# Mutating an antibody Fv against a Serratia DUF1883 protein

The target is a DUF1883 domain-containing protein from Serratia marcescens.

Target sequence: MSHIHSREYMESGSVVSVQCSHQINVLLLDDSNYSAYKSGRSARYYGGFYTRFPVRIGVPHSGYWNVVLALPPGHRANIRYSINVIN

Starting Fv, with heavy (HC) and light (LC) chains each numbered sequentially: VH: EVQLLESGGGLVQPGGSLRLSCAASGFSLSSYKMSWVRQAPGKGLEWVSSIYIDEGLSYYADSVKGRFTISRDNSKNTLYLQMNSLRAEDTAVYYCARTQRRRRRRWRLGLVWGQGTTVTVSS VL: QAVLTQPASLSASPGASASLTCTLRSGINVSGYAIYWYQQKPGSPPQYLLRYFSDEHKQQGSGVPSRFSGSKDASANAGILLISGLQSEDEADYYCMITVNFKGVFGGGTKLTVL

Modelled complex:
Amino acid sequence: MSHIHSREYMESGSVVSVQCSHQINVLLLDDSNYSAYKSGRSARYYGGFYTRFPVRIGVPHSGYWNVVLALPPGHRANIRYSINVIN
Amino acid sequence: EVQLLESGGGLVQPGGSLRLSCAASGFSLSSYKMSWVRQAPGKGLEWVSSIYIDEGLSYYADSVKGRFTISRDNSKNTLYLQMNSLRAEDTAVYYCARTQRRRRRRWRLGLVWGQGTTVTVSS
Amino acid sequence: QAVLTQPASLSASPGASASLTCTLRSGINVSGYAIYWYQQKPGSPPQYLLRYFSDEHKQQGSGVPSRFSGSKDASANAGILLISGLQSEDEADYYCMITVNFKGVFGGGTKLTVL
């Protein structure tokens, strides 16, 4: 199952702001947990399933972070979205 | 030329209120995260508050939370710090600072500080 | 327990190098933070020098000479500001800063004297 993915460096105290046209899972993961997520293994993340936007997720420490937008299993839609990092 | 000019400092009694202003020129204040930083006489720097470009995000040092409010007026390109219930330990030079912002994965111009405005809280 | 600790003073000779440390308290790992550095001369506002997270993610302040550089010492849990080729105008107070839980935190500052 595919998902939208954006990886970039973010500083501690940044805020990830996500707009989306559909309710969707919005996750923020470090690299090791994103690797686990892609492999179907248990992964730790910030975020979850959201029905209202914008979604704001705080960046707890500096480093590379992975933002994932994923529809629930068995769902599909043409979605419009934006991912912004507020420093 | 990018400039920040603070004003509104002065002498005030404990328990009093002041509103500091920081007039910005050479850039749109609404496009940057802005901060207040203070320095007590003979002491180091202390972060006071920041306001993000997202209007719903502002944060405060524990020492001022509940007493100080950061805000901005984009039509006047001016940042404010409303200071209530002032205490002697709030005596300091107050600086406003433009912090960096990231726009579409690119960093924009660096941090800029104002000249400072002096607040003295004394009986 | 202070979040950031800097030595109160440091002296070095003209032409030498000074290594200014900014140590994070136990429980806060330097690897997770970009360290911001500021210079302040008497009677003046602070000026931004640079920030350092890693060699891939760092920034020199506008007009700041390349003899100023940032690094980290992971074993000491510290950020480092290196000033090489010291000049008399480098005599100043130096502050480090990080952001923890969306709040800015400054170190206590180091007074650098160039003898």
């Amino acid at each position: 199952m595919s998902h939208i993915h954006s990886r970039e460096y973010m500083e501690s105290g940044s805020v990830v702001s996500v707009q989306c046209s559909h309710q969707i899972n919005v996750l923020l993961l470090d690299d090791s947990n994103y690797s686990a997520y892609k492999s179907g293994r248990s992964a730790r993340y910030y975020g979850g399933f959201y029905t209202r936007f914008p979604v704001r997720i705080g960046v707890p420490h500096s480093g590379y972070w992975n933002v994932v937008l994923a529809l629930p299993p068995g769902h599909r839609a043409n979605i419009r979205y934006s991912i912004n990092v507020i420093n | 030329e990018v400039q920040l000019l603070e004003s509104g400092g002065g002498l005030v009694q404990p328990g009093g209120s002041l509103r500091l202003s920081c007039a910005a020129s050479g850039f749109s204040l609404s496009s940057y995260k802005m901060s207040w930083v203070r320095q007590a006489p003979g002491k180091g720097l202390e972060w006071v508050s920041s306001i993000y470009i997202d209007e719903g995000l502002s944060y405060y040092a524990d020492s001022v939370k509940g007493r100080f409010t950061i805000s901005r007026d984009n039509s006047k390109n001016t940042l404010y710090l409303q200071m209530n219930s002032l205490r002697a330990e709030d005596t300091a030079v107050y600086y406003c600072a433009r912090t960096q912002r990231r726009r579409r994965r690119r960093w924009r111009l660096g941090l800029v500080w104002g000249q400072g405005t002096t607040v003295t809280v004394s009986s | 327990q202070a979040v950031l600790t800097q030595p109160a003073s440091l002296s070095a000779s003209p032409g030498a190098s000074a290594s200014l440390t900014c140590t994070l308290r136990s429980g806060i790992n330097v690897s997770g933070y970009a360290i911001y550095w500021y210079q302040q001369k008497p009677g003046s506002p602070p000026q931004y020098l640079l920030r350092y997270f890693s060699d891939e993610h760092k920034q020199q302040g506008s007009g700041v000479p390349s003899r100023f550089s940032g690094s980290k010492d992971a074993s000491a849990n510290a950020g480092i500001l290196l000033i090489s080729g010291l000049q008399s105008e480098d005599e100043a107070d130096y502050y480090c800063m990080i952001t923890v839980n969306f709040k800015g935190v400054f170190g206590g500052g180091t007074k650098l004297t160039v003898l």

Nothing here is measured in a lab: the structures are computed, and every effect is judged from the predicted interface.

## CDR-L2 and CDR-H3

What does LC F53V do to the starting design? It is predicted to weaken binding greatly. The phenylalanine in CDR-L2 lies against target Y9, S62 and G63, and with valine the model finds no reliable placement for the Fv. A short, branched side chain probably cannot span that surface.

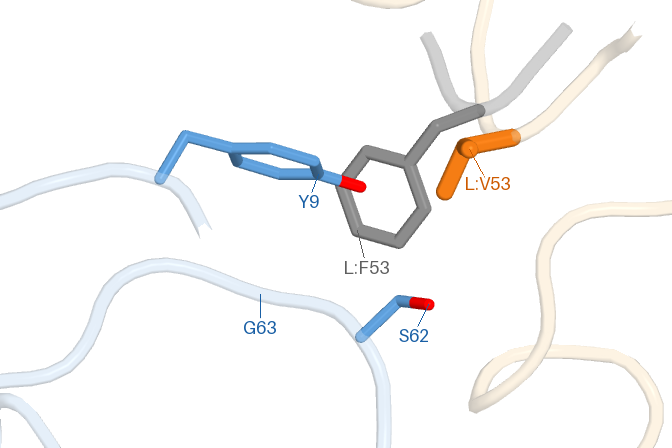
LC F53V beside target Y9, S62 and G63, with the old side chain gray, the new one orange and target residues blue. Throughout, dashed lines are the polar contacts of just the one model drawn; the text goes by what most predictions agree on, which may be fewer bonds.

How does exchanging one aromatic ring for another, HC W107Y, play out? Predicted affinity rises sharply. The tryptophan in CDR-H3 rests on target E11 and N87. Tyrosine keeps both, adds target Y9 and M10, and hydrogen bonds to target S14 and the E11 backbone. Nearby, HC R102 gains contact with target V85 and N87, and HC R105 settles against target E8. The smaller ring seems to fit more closely while offering a hydroxyl to polar partners. This becomes the best design so far.

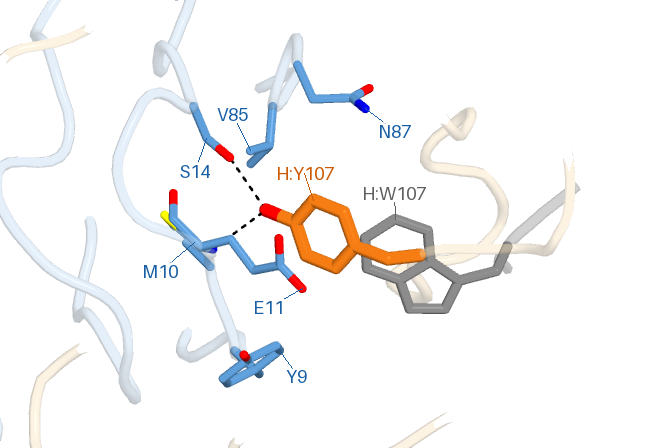
HC W107Y among target Y9, M10, E11, S14 and N87.

## CDR-H2 and the CDR-H3 arginines

With that tyrosine in place, what comes of HC D54E with HC R105G? The pair is computed to be highly unfavorable. HC D54 in CDR-H2 forms a salt bridge with target R56, and HC R105 forms one with target E8, but their replacements only graze those partners. Glutamate retains the charge, so its extra length may spoil the geometry, although either mutation could account for the loss.

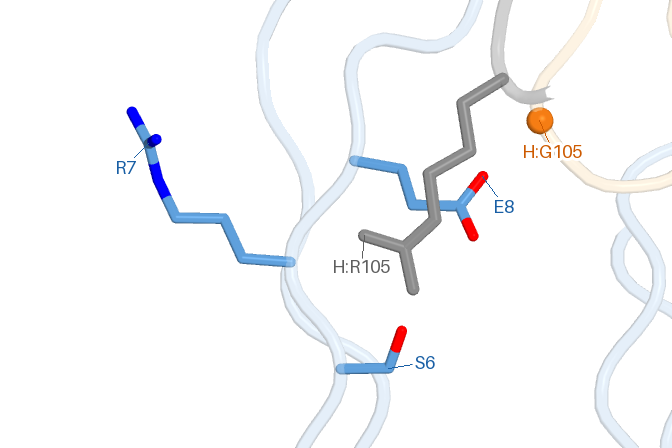
HC R105G near target S6, R7 and E8.

How does the interface respond to HC Y52Q with HC R102K? Predicted affinity falls steeply. HC Y52 hydrogen bonds to the target G13 backbone and touches target V15, I86 and N87, whereas glutamine merely leans on G13. HC R102 pairs with target E8, hydrogen bonds to target Y9 and N87, and touches target V85. Lysine holds none of these, and the Fv shifts. It may lack the spread of hydrogen bond donors that arginine provides, but this variant cannot separate the mutations.

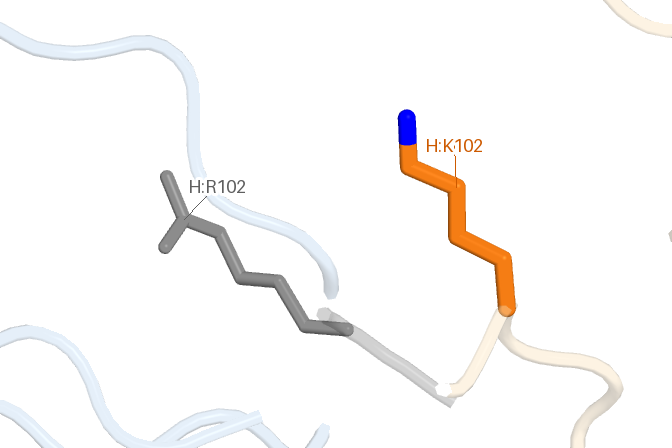
HC R102K, with the old binder laid onto the new pose.

What if HC R102V is combined with LC G32L? This variant is disfavored by the calculation. Valine trades the arginine's network for contact with target I86, and HC R105 loses its salt bridge to target E8. In CDR-L1, leucine preserves the glycine's backbone hydrogen bond to target S62 and adds contact with target H61, which makes the HC mutation the likelier cause.

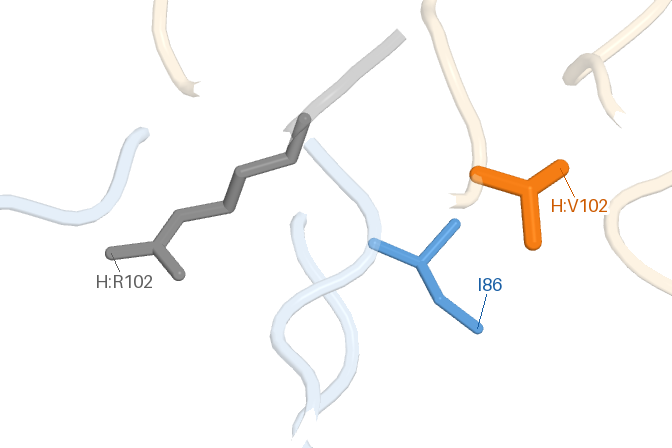
HC R102V near target I86, with the old binder overlaid on the new pose.

Where do HC Y52G and HC D54N lead together? They are predicted to diminish binding severely. Glycine removes the ring and its hydrogen bond to target G13, while asparagine removes the charge facing target R56. Neither keeps a lasting contact. The Fv moves, and HC L57 leaves target V15 and R56, suggesting that this part of CDR-H2 helps set the binding orientation.

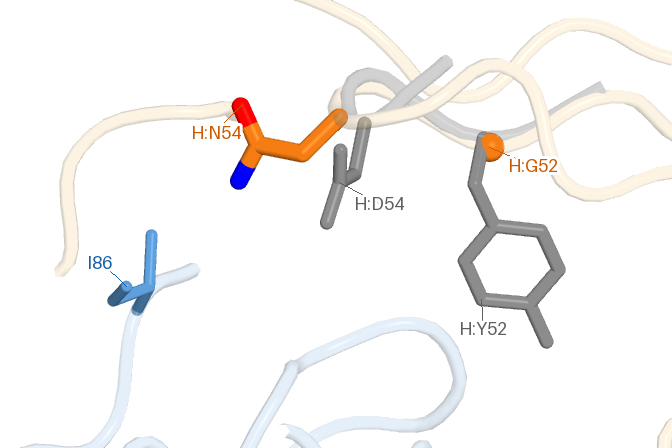
HC Y52G and HC D54N near target I86, with the old binder overlaid on the new pose.

## CDR-L3 and CDR-L2

What is the effect of LC V100L? Predicted affinity is essentially unchanged, and the mutation is not kept. This CDR-L3 valine only brushes target S12, and leucine makes no consistent contact, so there appears to be little at stake.

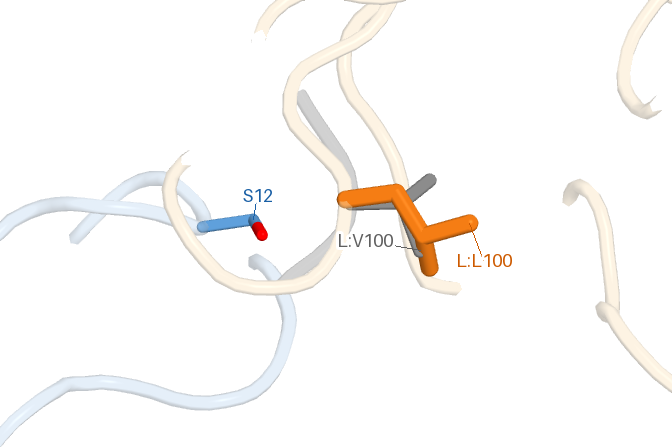
LC V100L beside target S12.

And LC F53S together with LC V100Q? The calculation strongly disfavors them. Serine still touches target Y9 but gives up target S62 and G63, and LC H57 stops resting on target Y64. Glutamine loses only the valine's faint contact with target S12. Given the result for LC F53V, the missing ring is the more plausible explanation.

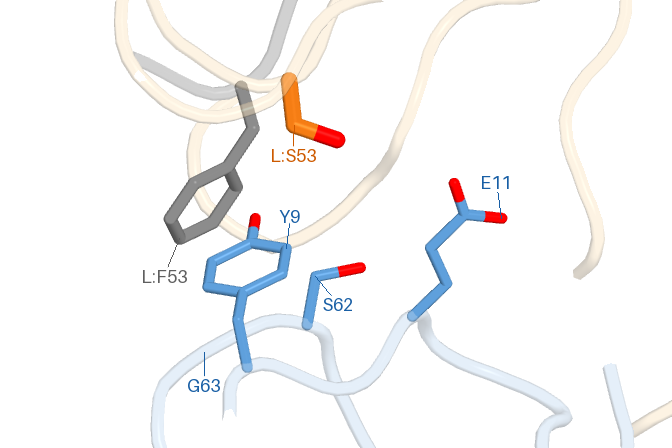
LC F53S with target Y9, E11, S62 and G63.

## The HC loops and CDR-L1

What happens with HC S58I and HC R102Y? They are predicted to weaken binding. Neither serine nor isoleucine at HC 58 in CDR-H2 engages the target. Tyrosine at HC 102 just skims target N87 and cannot supply the salt bridge to target E8, which probably explains the decline.

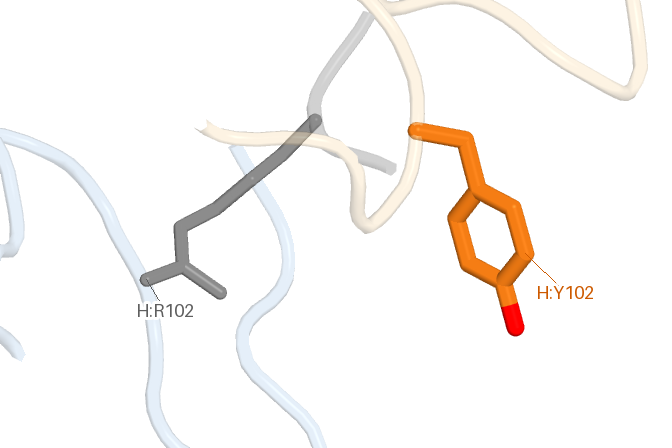
HC R102Y, with the old binder superimposed on the new pose.

How do HC Q100G and LC Y33S fare? They are computed to be very unfavorable. The backbone of HC Q100 hydrogen bonds to target N87, and LC Y33 lies against target S12. Both contacts vanish as the Fv repositions. Glycine may loosen CDR-H3, and serine may leave a gap at CDR-L1, but their shares are unknown.

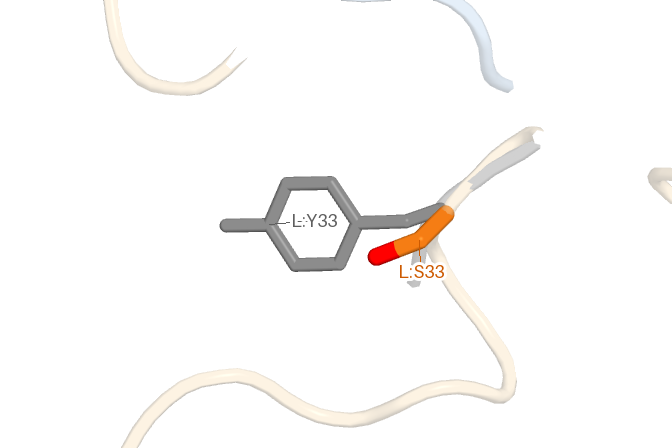
LC Y33S, with the old binder superimposed on the new pose.

What follows when two glycines become charged, in HC G56D and LC G32R? The pair is predicted to boost binding. Arginine keeps the backbone hydrogen bond to target S62 and lies against target H61, which LC Y33 now touches too. The aspartate comes just within reach of target R56, where glycine makes no stable contact. Extra packing, charge attraction or both could be responsible. Both mutations are carried forward in the best design so far.

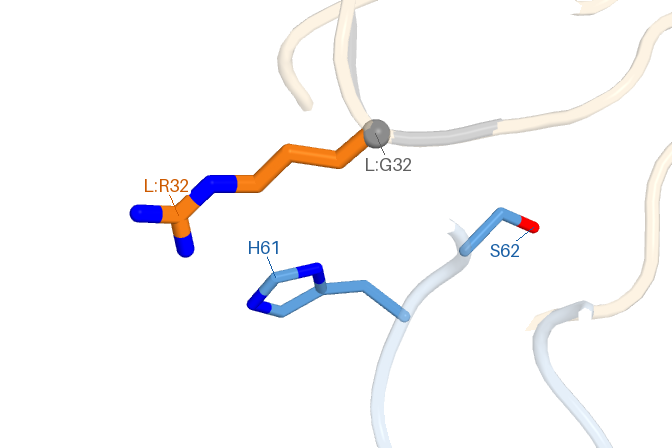
LC G32R beside target H61 and S62.

From there, what do HC D56W and HC Y107S do? Predicted affinity falls a long way. Tryptophan makes fuller contact with target R56 than aspartate does, but serine loses the tyrosine's whole hold on target Y9, M10, E11, S14 and N87. That loss probably dominates, leaving the tryptophan's own effect unresolved.

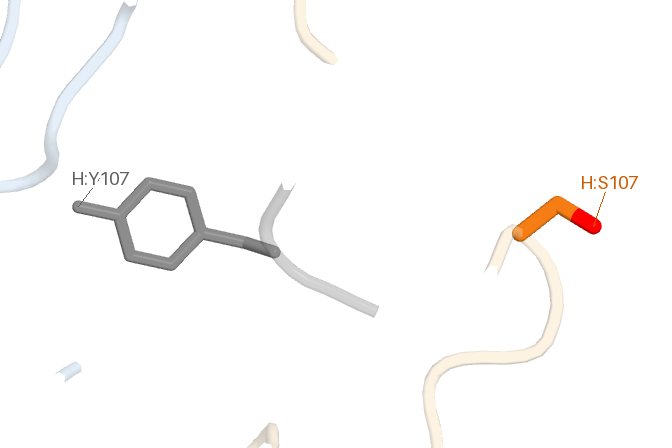
HC Y107S, with the old binder laid onto the new pose.

## Charged residues in and around the interface

How does the calculation treat HC R106K? It is computed to be about neutral and is not retained. Neither side chain holds on to the target, so this CDR-H3 arginine seems to matter less than those facing target E8.

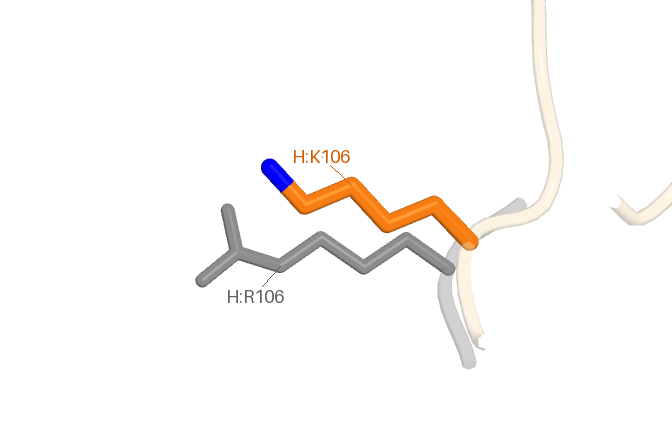
The side chains exchanged in HC R106K.

What about reversing a charge with HC D54R? It is predicted to weaken binding drastically. The salt bridge to target R56 disappears, leaving two positive side chains in marginal contact, where they probably repel. HC E55 gains contact with target R56 and I86, apparently without compensating.

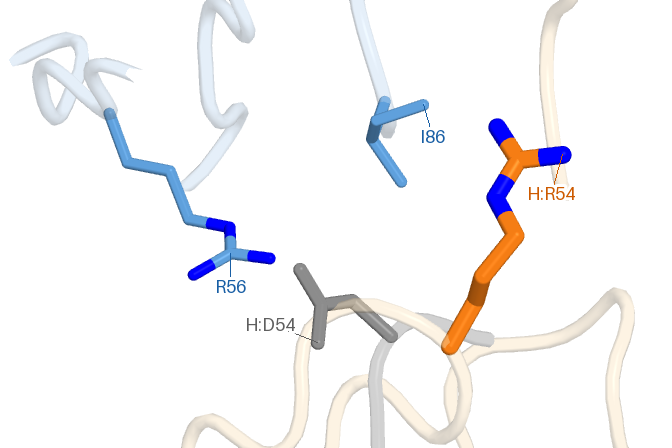
HC D54R near target R56 and I86.

What does HC R102Y do on its own? It is strongly disfavored by the calculation. The ring touches target V85 but loses the arginine's polar links to target E8, Y9 and N87, and HC R105 also lets go of target E8. This isolates a cost at HC 102. The earlier pairing with HC S58I loses less, but is compared with a different parent.

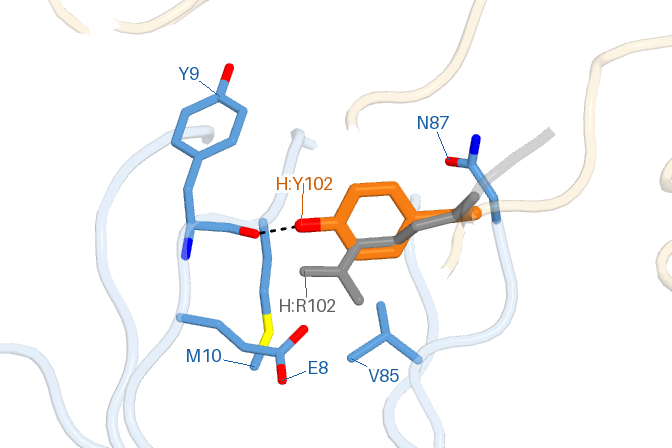
HC R102Y with target E8, Y9, M10, V85 and N87.

What results from HC Y52M with LC R51N? They are predicted to diminish binding. Methionine covers target V15, I86 and N87 but lacks the tyrosine's hydrogen bond to target G13. In the LC framework, asparagine gives up the arginine's salt bridge and scarcely reaches target E11. Either polar loss could contribute.

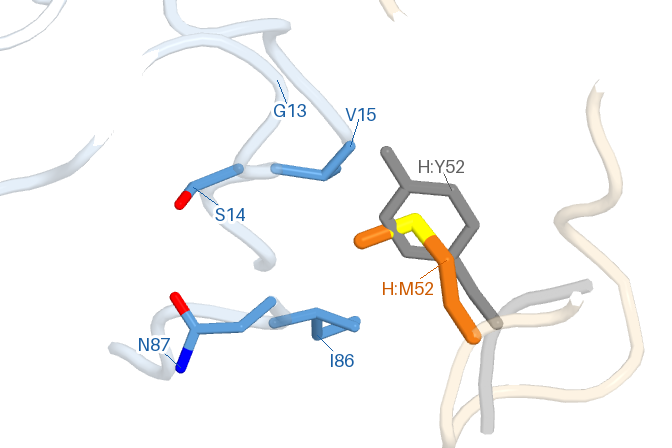
HC Y52M among target G13, S14, V15, I86 and N87.

## The whole interface

The best design overall carries HC W107Y, HC G56D and LC G32R. Its interface is confidently modelled, and its predicted binding is far stronger than at the start.

Final sequence: VH: EVQLLESGGGLVQPGGSLRLSCAASGFSLSSYKMSWVRQAPGKGLEWVSSIYIDEDLSYYADSVKGRFTISRDNSKNTLYLQMNSLRAEDTAVYYCARTQRRRRRRYRLGLVWGQGTTVTVSS VL: QAVLTQPASLSASPGASASLTCTLRSGINVSRYAIYWYQQKPGSPPQYLLRYFSDEHKQQGSGVPSRFSGSKDASANAGILLISGLQSEDEADYYCMITVNFKGVFGGGTKLTVL

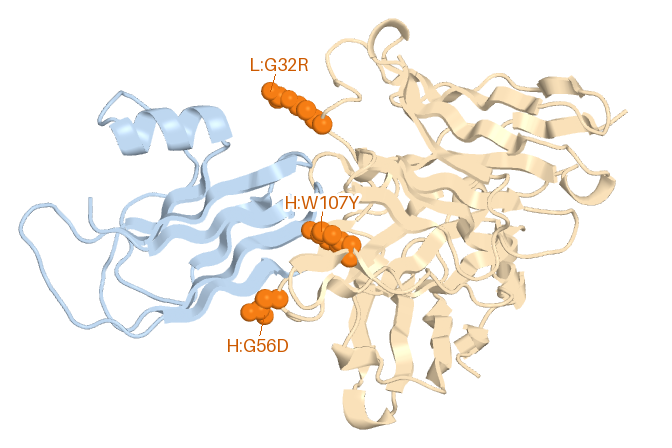
The final complex, with the target pale blue, the binder pale orange and side chains that differ from the start as orange spheres.

So what does this target want? The predictions favor charged partners for its charged residues: arginines at HC 102 and probably HC 105 for target E8, aspartate at HC 54 for target R56, and probably arginine at LC 51 for target E11.

They also favor particular rings. Tyrosine at HC 107 combines packing with hydrogen bonds around target E11 and S14, and phenylalanine at LC 53 covers target Y9, S62 and G63. Tyrosines at HC 52 and LC 33, glutamine at HC 100, and the combination of HC D56 with LC R32 also look useful, though their support comes only from paired mutations.

HC 106 and LC 100, which hardly meet the target, tolerate the conservative changes tried. The predictions argue against replacing the contacting rings with small side chains, putting a positive charge at HC 54, or trading a salt bridge for packing alone.